Q: The target is a C-methyltransferase domain-containing protein from the Cyanobacteriota/Melainabacteria group.

Target sequence: MIKGIKMQYFEEFLKKINFEKQLKKMAKVYKNKKILIYGAGSFYEVLHSNYDLSCLNIIGISDKNKTAGNVQTLYGYPAIKPGDIKKINPDVILVGLPDPIYLIEALKIDYSGIKIAPLVNKDRIEFLREILKI

Starting nanobody: QVQLVESGGGLVQAGGSLRLSCAASGRTDDIVIAGWFRQAPGKEREFVAVVLTSTGATDYAHSVKGRFTISRDNAKNTVYLQMNSLKPEDTAVYYCAVLTLLPGGLYYRYWGQGTQVTVSS

Modelled complex:
């Protein structure tokens, strides 16, 4: 049986790991840093809808599919084509995927010299186990 | 599509051992985690053990730690559960499950049909 993951599960998981507290810590760590978000799918939509990200200096959002075309803004931020990221020259790229490990590795190759990190820090086996459980 | 077939269940006396197998077929390349769950009559399905396909890292329910071991044969796309020191409380239908991750952050879960394990006192 094939089953997609409901957005409401992402909401519950983010509460379980206390992402609100994590977000406050990130605001201190990245104080005065230019942040680019990479990955603007359904997981990022849950983050944007349920948490106040204005404490982060997000200068733009990039997504392989959603910002490749003639889109000017996404979630209220400048939409940045992946090919323009080096020109924007952010201090850090935060990856908005639920399981970002492979994308982070690819981005480190493409954008060497820029810090690449997940937007949500979590225990990967715990996350995948909880998704598998439901 | 991924299809899962469990085997190895049966009747065993307390203190005994069983080895469950879960053979995966179809589009198995995208599996990121595999595991075993169990459901006793009148109870909700509960987590038993999982293994990550990328690193081989494992995790177990507290009630089975030290007694059960999950393993995976990548070449055969088969996941095993070695169950030792079995107790009557381990009696349940055991289900194999896998999670695939597709491009775009799409997760899909697949379940086997289950195999009965009965532990007599």
């Amino acid at each position: 049986m094939i089953k997609g993951i409901k957005m409401q599960y992402f909401e519950e998981f983010l509460k379980k790991i206390n992402f609100e507290k994590q977000l406050k810590k990130m605001a201190k760590v990245y104080k005065n840093k230019k942040i680019l978000i990479y990955g603007a799918g359904s997981f990022y939509e849950v983050l944007h809808s349920n948490y106040d990200l204005s404490c982060l200096n997000i200068i733009g959002i990039s997504d392989k599919n959603k910002t490749a075309g003639n889109v000017q803004t996404l979630y209220g931020y400048p939409a940045i084509k992946p090919g323009d990221i080096k020109k924007i020259n952010p201090d850090v790229i935060l990856v908005g995927l639920p399981d970002p490990i492979y994308l982070i590795e690819a981005l480190k190759i493409d954008y060497s010299g820029i810090k690449i990190a997940p937007l949500v820090n979590k225990d990967r086996i715990e996350f995948l186990r909880e998704i598998l459980k439901i | 599509q991924v299809q899962l077939v469990e085997s190895g269940g049966g009747l065993v006396q307390a203190g005994g051992s069983l080895r469950l197998s879960c053979a995966a077929s179809g589009r198995t390349d995208d599996i990121v985690i595999a595991g075993w769950f169990r459901q006793a009559p009148g109870k909700e399905r509960e987590f038993v053990a999982v293994v990550l396909t990328s690193t081989g890292a494992t995790d177990y329910a507290h009630s089975v730690k030290g007694r059960f071991t999950i393993s995976r044969d990548n070449a055969k796309n088969t996941v095993y559960l070695q169950m030792n020191s079995l107790k009557p409380e381990d009696t349940a239908v055991y289900y194999c499950a896998v999670l695939t991750l597709l491009p775009g952050g799409l997760y899909y879960r697949y379940w086997g049909q289950g195999t009965q394990v009965t532990v007599s006192s």

A: All structures and outcomes here are computed predictions, not laboratory measurements.

Q: The first round swaps D59E, L101E and G105H into the binder. What happens?

A: D59, in CDR2, rests on target I125 and forms a salt bridge with R129. In CDR3, L101 grazes target D99 and G105 has no stable partner. The variant is far inferior by the score, so the starting design remains the current lead. No reliable pose emerges to show which swap is responsible.

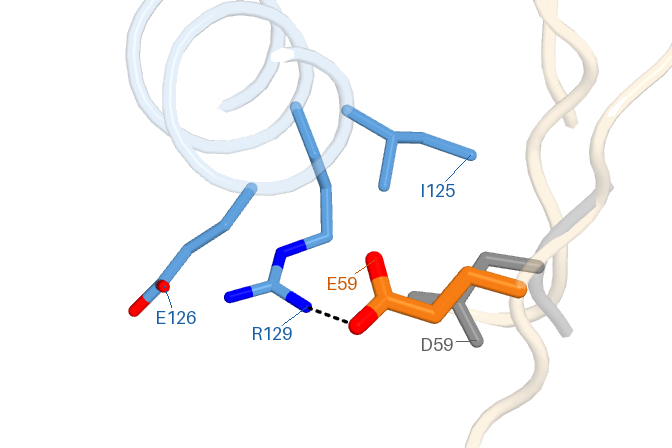
D59E near target I125, E126 and R129, with the old side chain gray, the new one orange and target residues blue. The close-ups each come from a single predicted structure, whose polar contacts are dashed; the text goes by what most predictions agree on, which may be fewer bonds.

Q: What about I31T, S54D and G105H?

A: S54, in CDR2, hydrogen-bonds to target R124, while I31, in CDR1, and G105 make no lasting contact. This design is superior by the score and becomes the current lead. D54 forms a salt bridge with target R124 and both packs against and hydrogen-bonds to Y102. H105 reaches target L97, T31 stays free, and binder V32 slips from target L128. The charge pair and added packing plausibly help, though neither is isolated.

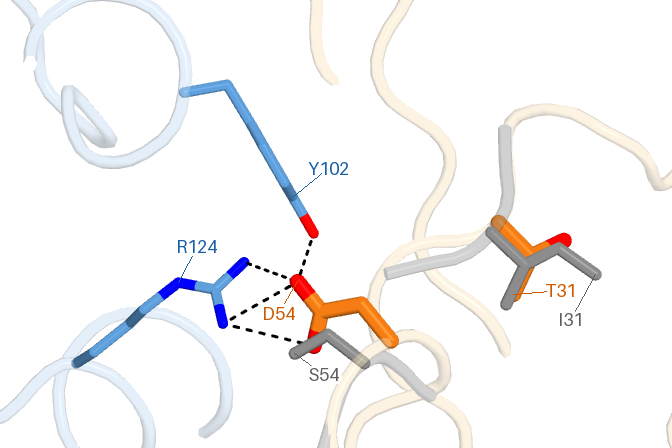
S54D and I31T, with target Y102 and R124.

Q: How do I33M, D59E and Y108K fare on top of that?

A: I33, in CDR1, lies against target L128, R129 and L132, D59 pairs with target R129, and Y108, in CDR3, touches target K3 and G4. By the score the result is superior, and all three swaps carry forward. M33 adds target I125. E59 keeps the salt bridge and packs along R129, despite nearing the target's negative D123. K108 has no steady partner, but binder L99 gains target L128, and Y107 gains packing and a backbone hydrogen bond with target Y9. Longer side chains at 33 and 59 may fit this target helix better.

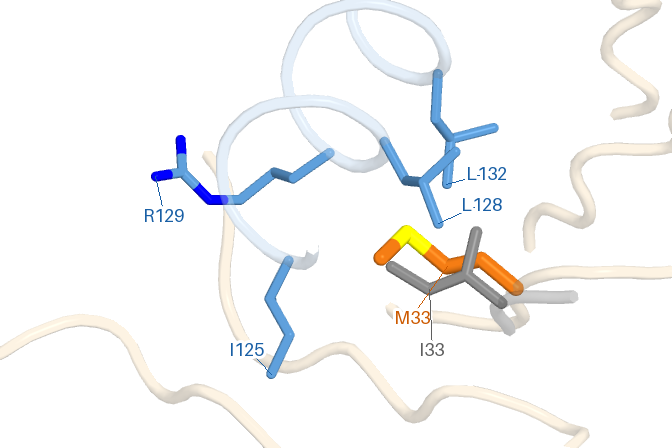
I33M beside target I125, L128, R129 and L132.

Q: And M33I, D54S and L106R?

A: M33 spans that helix, D54 holds target Y102 and R124, and L106, in CDR3, brushes target Y9. The variant is far inferior by the score. I33 loses target I125, S54 keeps only a hydrogen bond to target R124, and R106 hardly reaches target M1. Binder Y107 also loses its backbone hydrogen bond. Undoing earlier gains probably contributes.

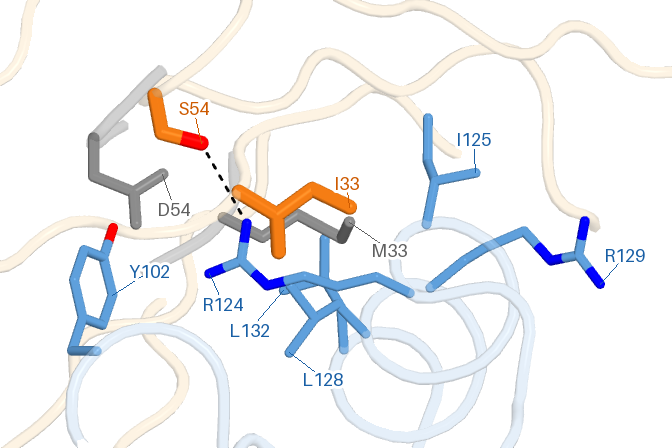
M33I and D54S, with target Y102, R124, I125, L128, R129 and L132.

Q: What comes of M33E, E59D and H105G?

A: M33 sits among target I125, L128, R129 and L132, E59 pairs with target R129, and H105 leans on target L97 and P98. By the score this is far inferior to the current lead. Its placement is uncertain, but a carboxylate among those hydrophobic side chains would likely be costly.

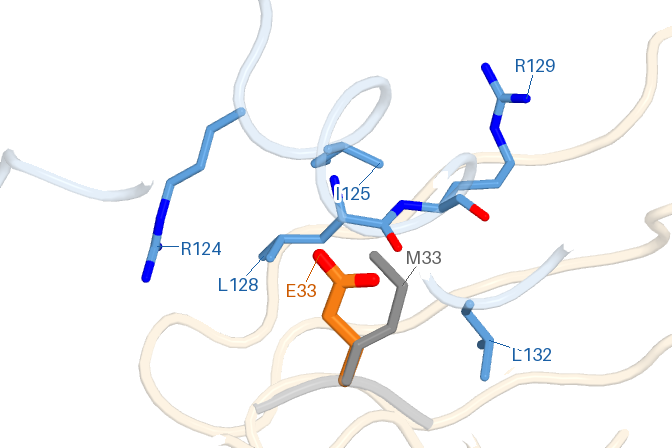
M33E overlaid on the earlier pose, with target R124, I125, L128, R129 and L132.

Q: How about V50T, L99I and L106Y?

A: V50, in CDR2, skims target I125 and R129, L99 in CDR3 nestles against target L128, I131 and L132, and L106 brushes target Y9. The combination is far inferior by the score. I99 keeps the same partners and Y106 finds target I2, but M33 loses target I125 and R129, and framework F37 loses target K133. Isoleucine's different branching might disturb nearby packing, though the contacts single out no swap.

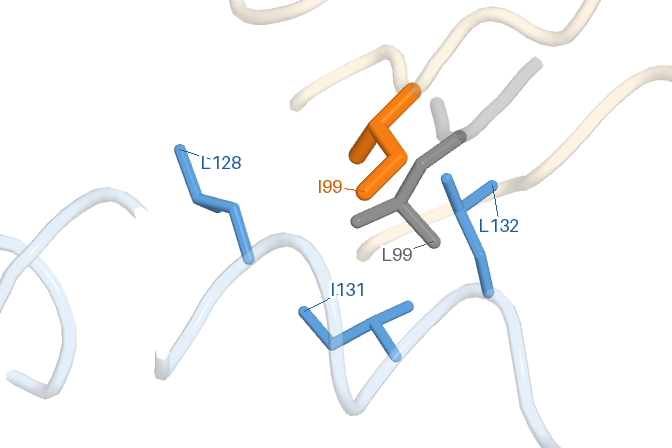
L99I against target L128, I131 and L132.

Q: What do L52D, L99W and Y107N do?

A: L52, in CDR2, rests on target R124 and I125, and L99 on its hydrophobic patch. Y107, in CDR3, contacts target Y9, F10, P98, F127, L128 and I131. The design is far inferior by the score and has no dependable pose. Small polar residues at 52 and 107 probably sacrifice packing, while tryptophan may crowd position 99.

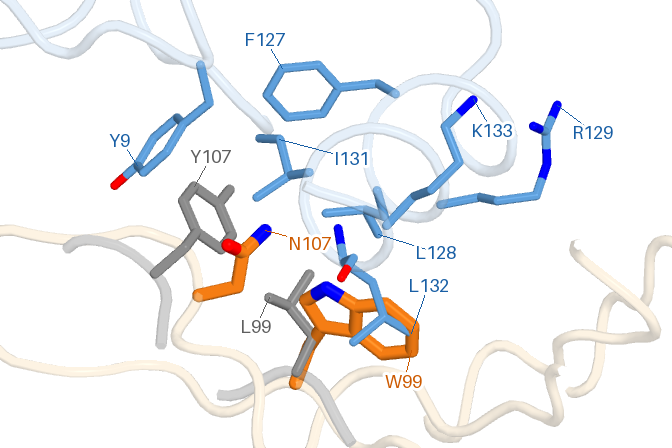
Y107N and L99W overlaid on the earlier pose, with target Y9, F127, L128, R129, I131, L132 and K133.

Q: And L99P, Y107G and R109Q?

A: L99 and Y107 share target L128 and I131. R109, in CDR3, lies along target L132 and I134 and hydrogen-bonds to the I134 backbone. By the score, the variant is far inferior. It cannot be placed reliably, but glycine removes the aromatic ring, glutamine shortens the reach, and proline may distort the loop.

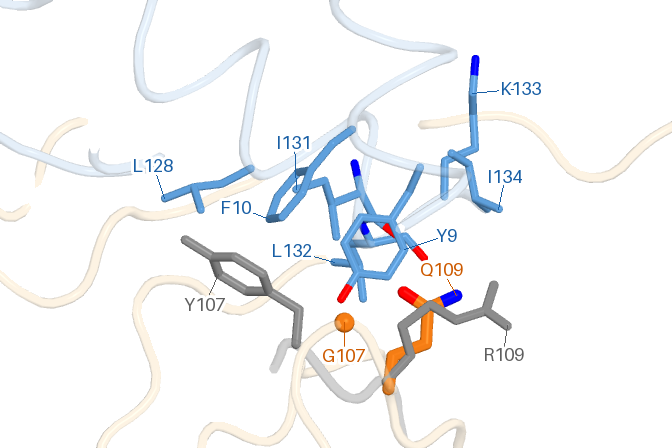
Y107G and R109Q overlaid on the earlier pose, with target Y9, F10, L128, I131, L132, K133 and I134.

Q: What follows from D54E, L99S and Y107L?

A: D54 engages target Y102 and R124, while L99 and Y107 cover the target's hydrophobic surface. This round is far inferior by the score, and the binder docks differently. E54 hydrogen-bonds to target S42, S99 bonds to target D99 and Y102, and L107 meets target F13, P98 and D99. These contacts apparently cannot replace the original ones.

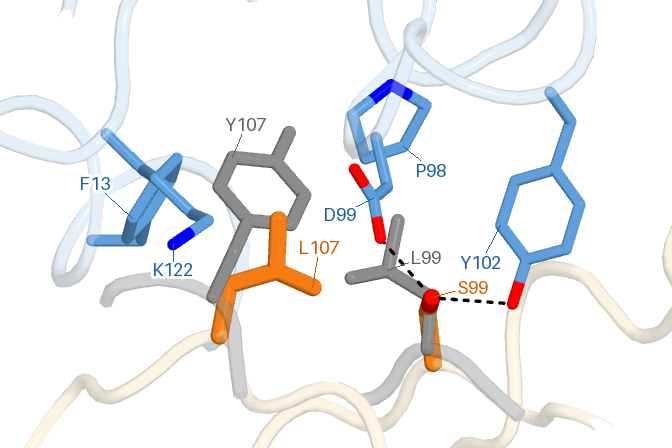
Y107L and L99S, with the old binder overlaid on the new pose beside target F13, P98, D99, Y102 and K122.

Q: How do V32Y, L52V and Y107F turn out?

A: V32, in CDR1, grazes target L128, L52 touches target R124 and I125, and Y107 sits among target Y9, F10 and F127. The result is far inferior by the score, with no trustworthy pose. Added bulk at 32, shorter reach at 52 or the missing hydroxyl at 107 could each matter.

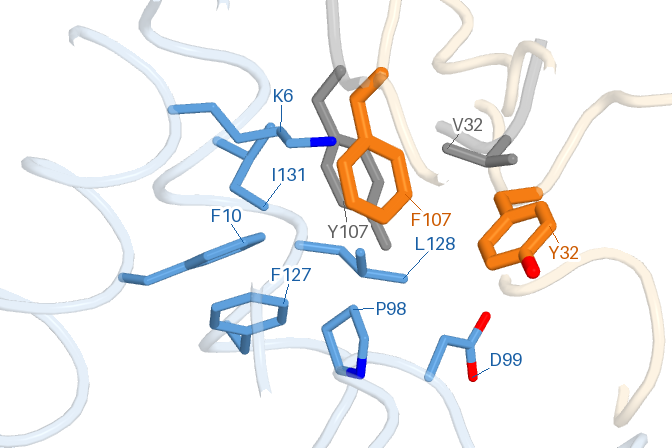
Y107F and V32Y, with target K6, F10, P98, D99, F127, L128 and I131.

Q: What about D54S, E59D and H105G?

A: D54 and E59 pair with target R124 and R129, and H105 covers target L97 and P98. Restoring the starting residues is far inferior by the score. D59 keeps its salt bridge, but S54 scarcely reaches target R124 and G105 holds nothing. The pose shifts, and Y107 trades target Y9 and F10 for I5, suggesting that these positions together help seat the tyrosine.

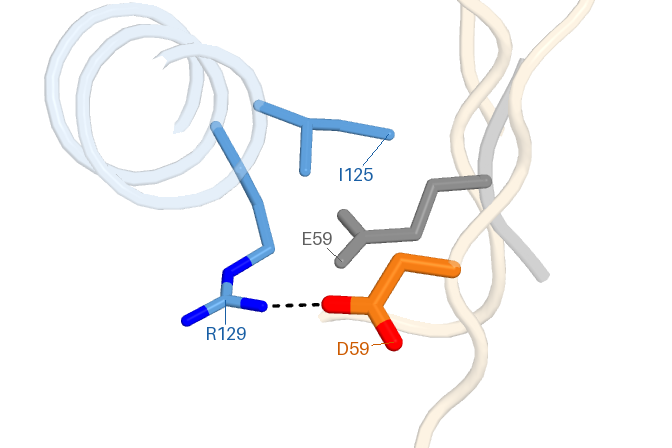
E59D beside target I125 and R129.

Q: And D54S, E59I and L106F?

A: D54 and E59 supply those salt bridges, and L106 lightly touches target Y9. By the score this design is far inferior. Its pose is unresolved, but removing the acidic partners of both target arginines is a plausible cause.

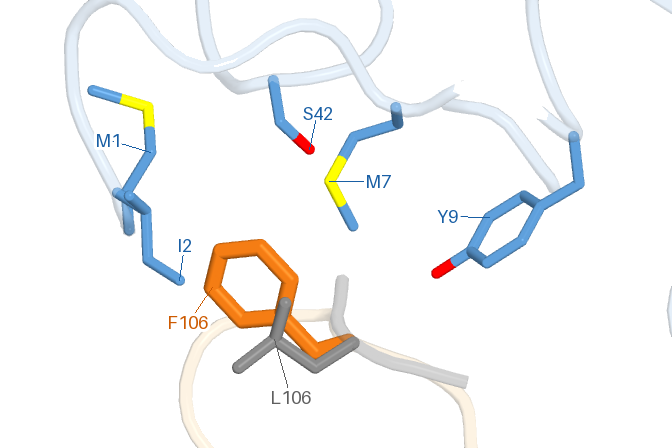
L106F overlaid on the earlier pose, with target M1, I2, M7, Y9 and S42.

Q: What happens with M33E, E59D and G104Q?

A: M33 and E59 both contact target I125 and R129, while G104, in CDR3, skims target S42. The variant is far inferior by the score and lacks a reliable placement. Both rounds combining M33E and E59D end this way, casting suspicion on that pair without separating them.

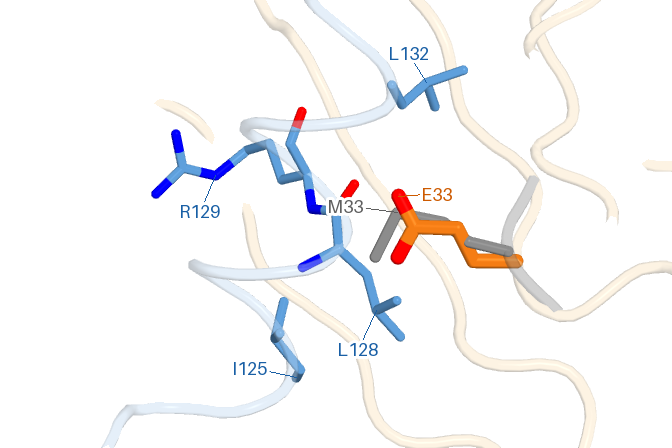
M33E overlaid on the earlier pose, with target I125, L128, R129 and L132.

Q: How about A97N, G104T and H105D?

A: A97, in CDR3, touches target L132, G104 lies near target S42, and H105 rests on target L97 and P98. This set is far inferior by the score. No convincing pose appears, though asparagine and aspartate may be poor matches for those nonpolar partners.

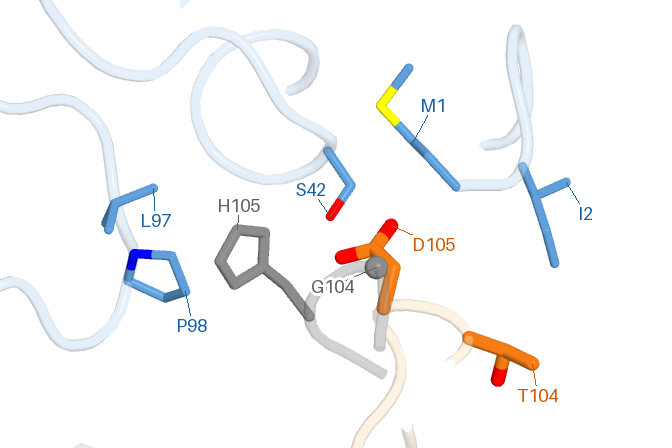
H105D and G104T overlaid on the earlier pose, with target M1, I2, S42, L97 and P98.

Q: What do V50G, A97L and Y107L give?

A: V50 skims target I125 and R129, A97 meets target L132, and Y107 lies in the target's aromatic cluster. By the score, the outcome is far inferior. The pose is uncertain, but leucine may be too large at 97 and a poor substitute for a flat ring at 107.

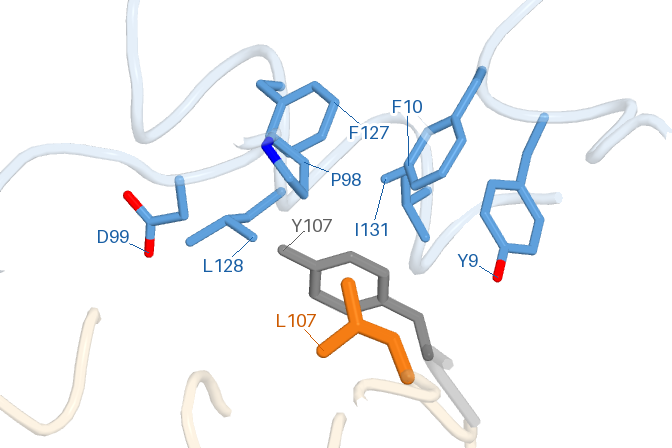
Y107L overlaid on the earlier pose, with target Y9, F10, P98, D99, F127, L128 and I131.

Q: And D30N, T55N and L101E?

A: D30 in CDR1 and L101 in CDR3 have no stable partners, and T55 in CDR2 grazes target Y102 and R124. The design is superior by the score and becomes the current lead. N30 and E101 stay free, N55 only brushes target R124, and binder L106 now settles against target S42. These small contact changes do not clearly explain the gain.

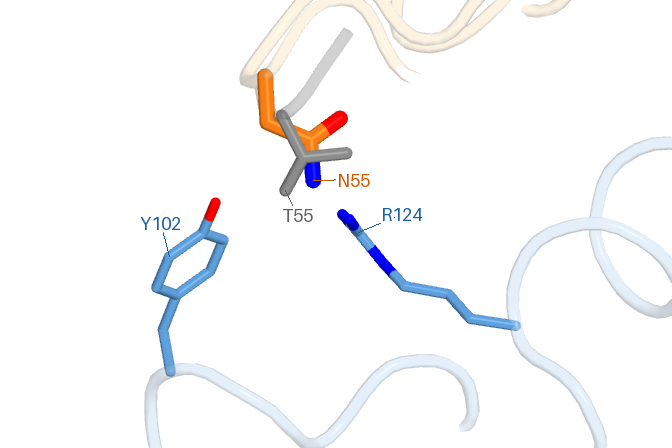
T55N near target Y102 and R124.

Q: How do A97K, L99M and Y107F fare?

A: A97 and L99 both touch target L132, and Y107 reaches from target Y9 and F10 across to I131. The variant is far inferior by the score, so the current lead stands. Without a dependable pose the cause is unclear, though lysine would put a long, charged side chain beside a target leucine.

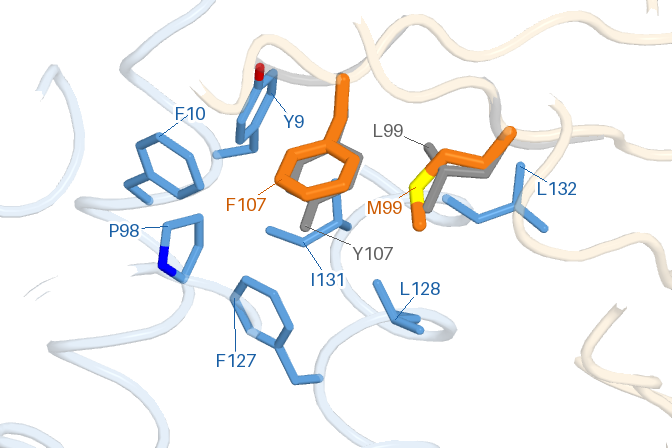
Y107F and L99M overlaid on the earlier pose, with target Y9, F10, P98, F127, L128, I131 and L132.

Q: Which design is best overall?

A: The one carrying D30N, I31T, I33M, S54D, T55N, D59E, L101E, G105H and Y108K. It is far superior to the start by the score, and its interface is predicted with confidence.

Final sequence: QVQLVESGGGLVQAGGSLRLSCAASGRTDNTVMAGWFRQAPGKEREFVAVVLTDNGATEYAHSVKGRFTISRDNAKNTVYLQMNSLKPEDTAVYYCAVLTELPGHLYKRYWGQGTQVTVSS

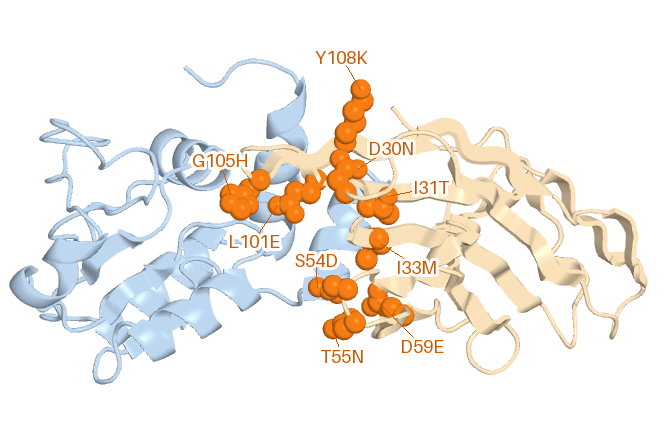
The whole final complex, with the target pale blue, the binder pale orange and side chains that differ from the start as orange spheres.

Q: What does this target want from a binder?

A: The predictions favor hydrophobic cover for target I125, L128, I131 and L132. The binder supplies it through a flexible methionine at 33, leucines at 52 and 99, a small alanine at 97 and framework F37. A tyrosine at 107 links that patch to target Y9, F10 and F127.

Around this core, they favor acids facing the target's arginines: aspartate at 54 for R124 and glutamate at 59 for R129. Binder H105 covers target L97 and P98, and binder R109 holds the backbone of target I134.

They disfavor designs that put charge at 33, enlarge 97, replace L52, L99 or Y107, or remove those acids. Each of these lessons comes from grouped swaps, and context matters: D59E, L101E and G105H are far inferior by the score when made together on the starting design, yet all three appear in the best one.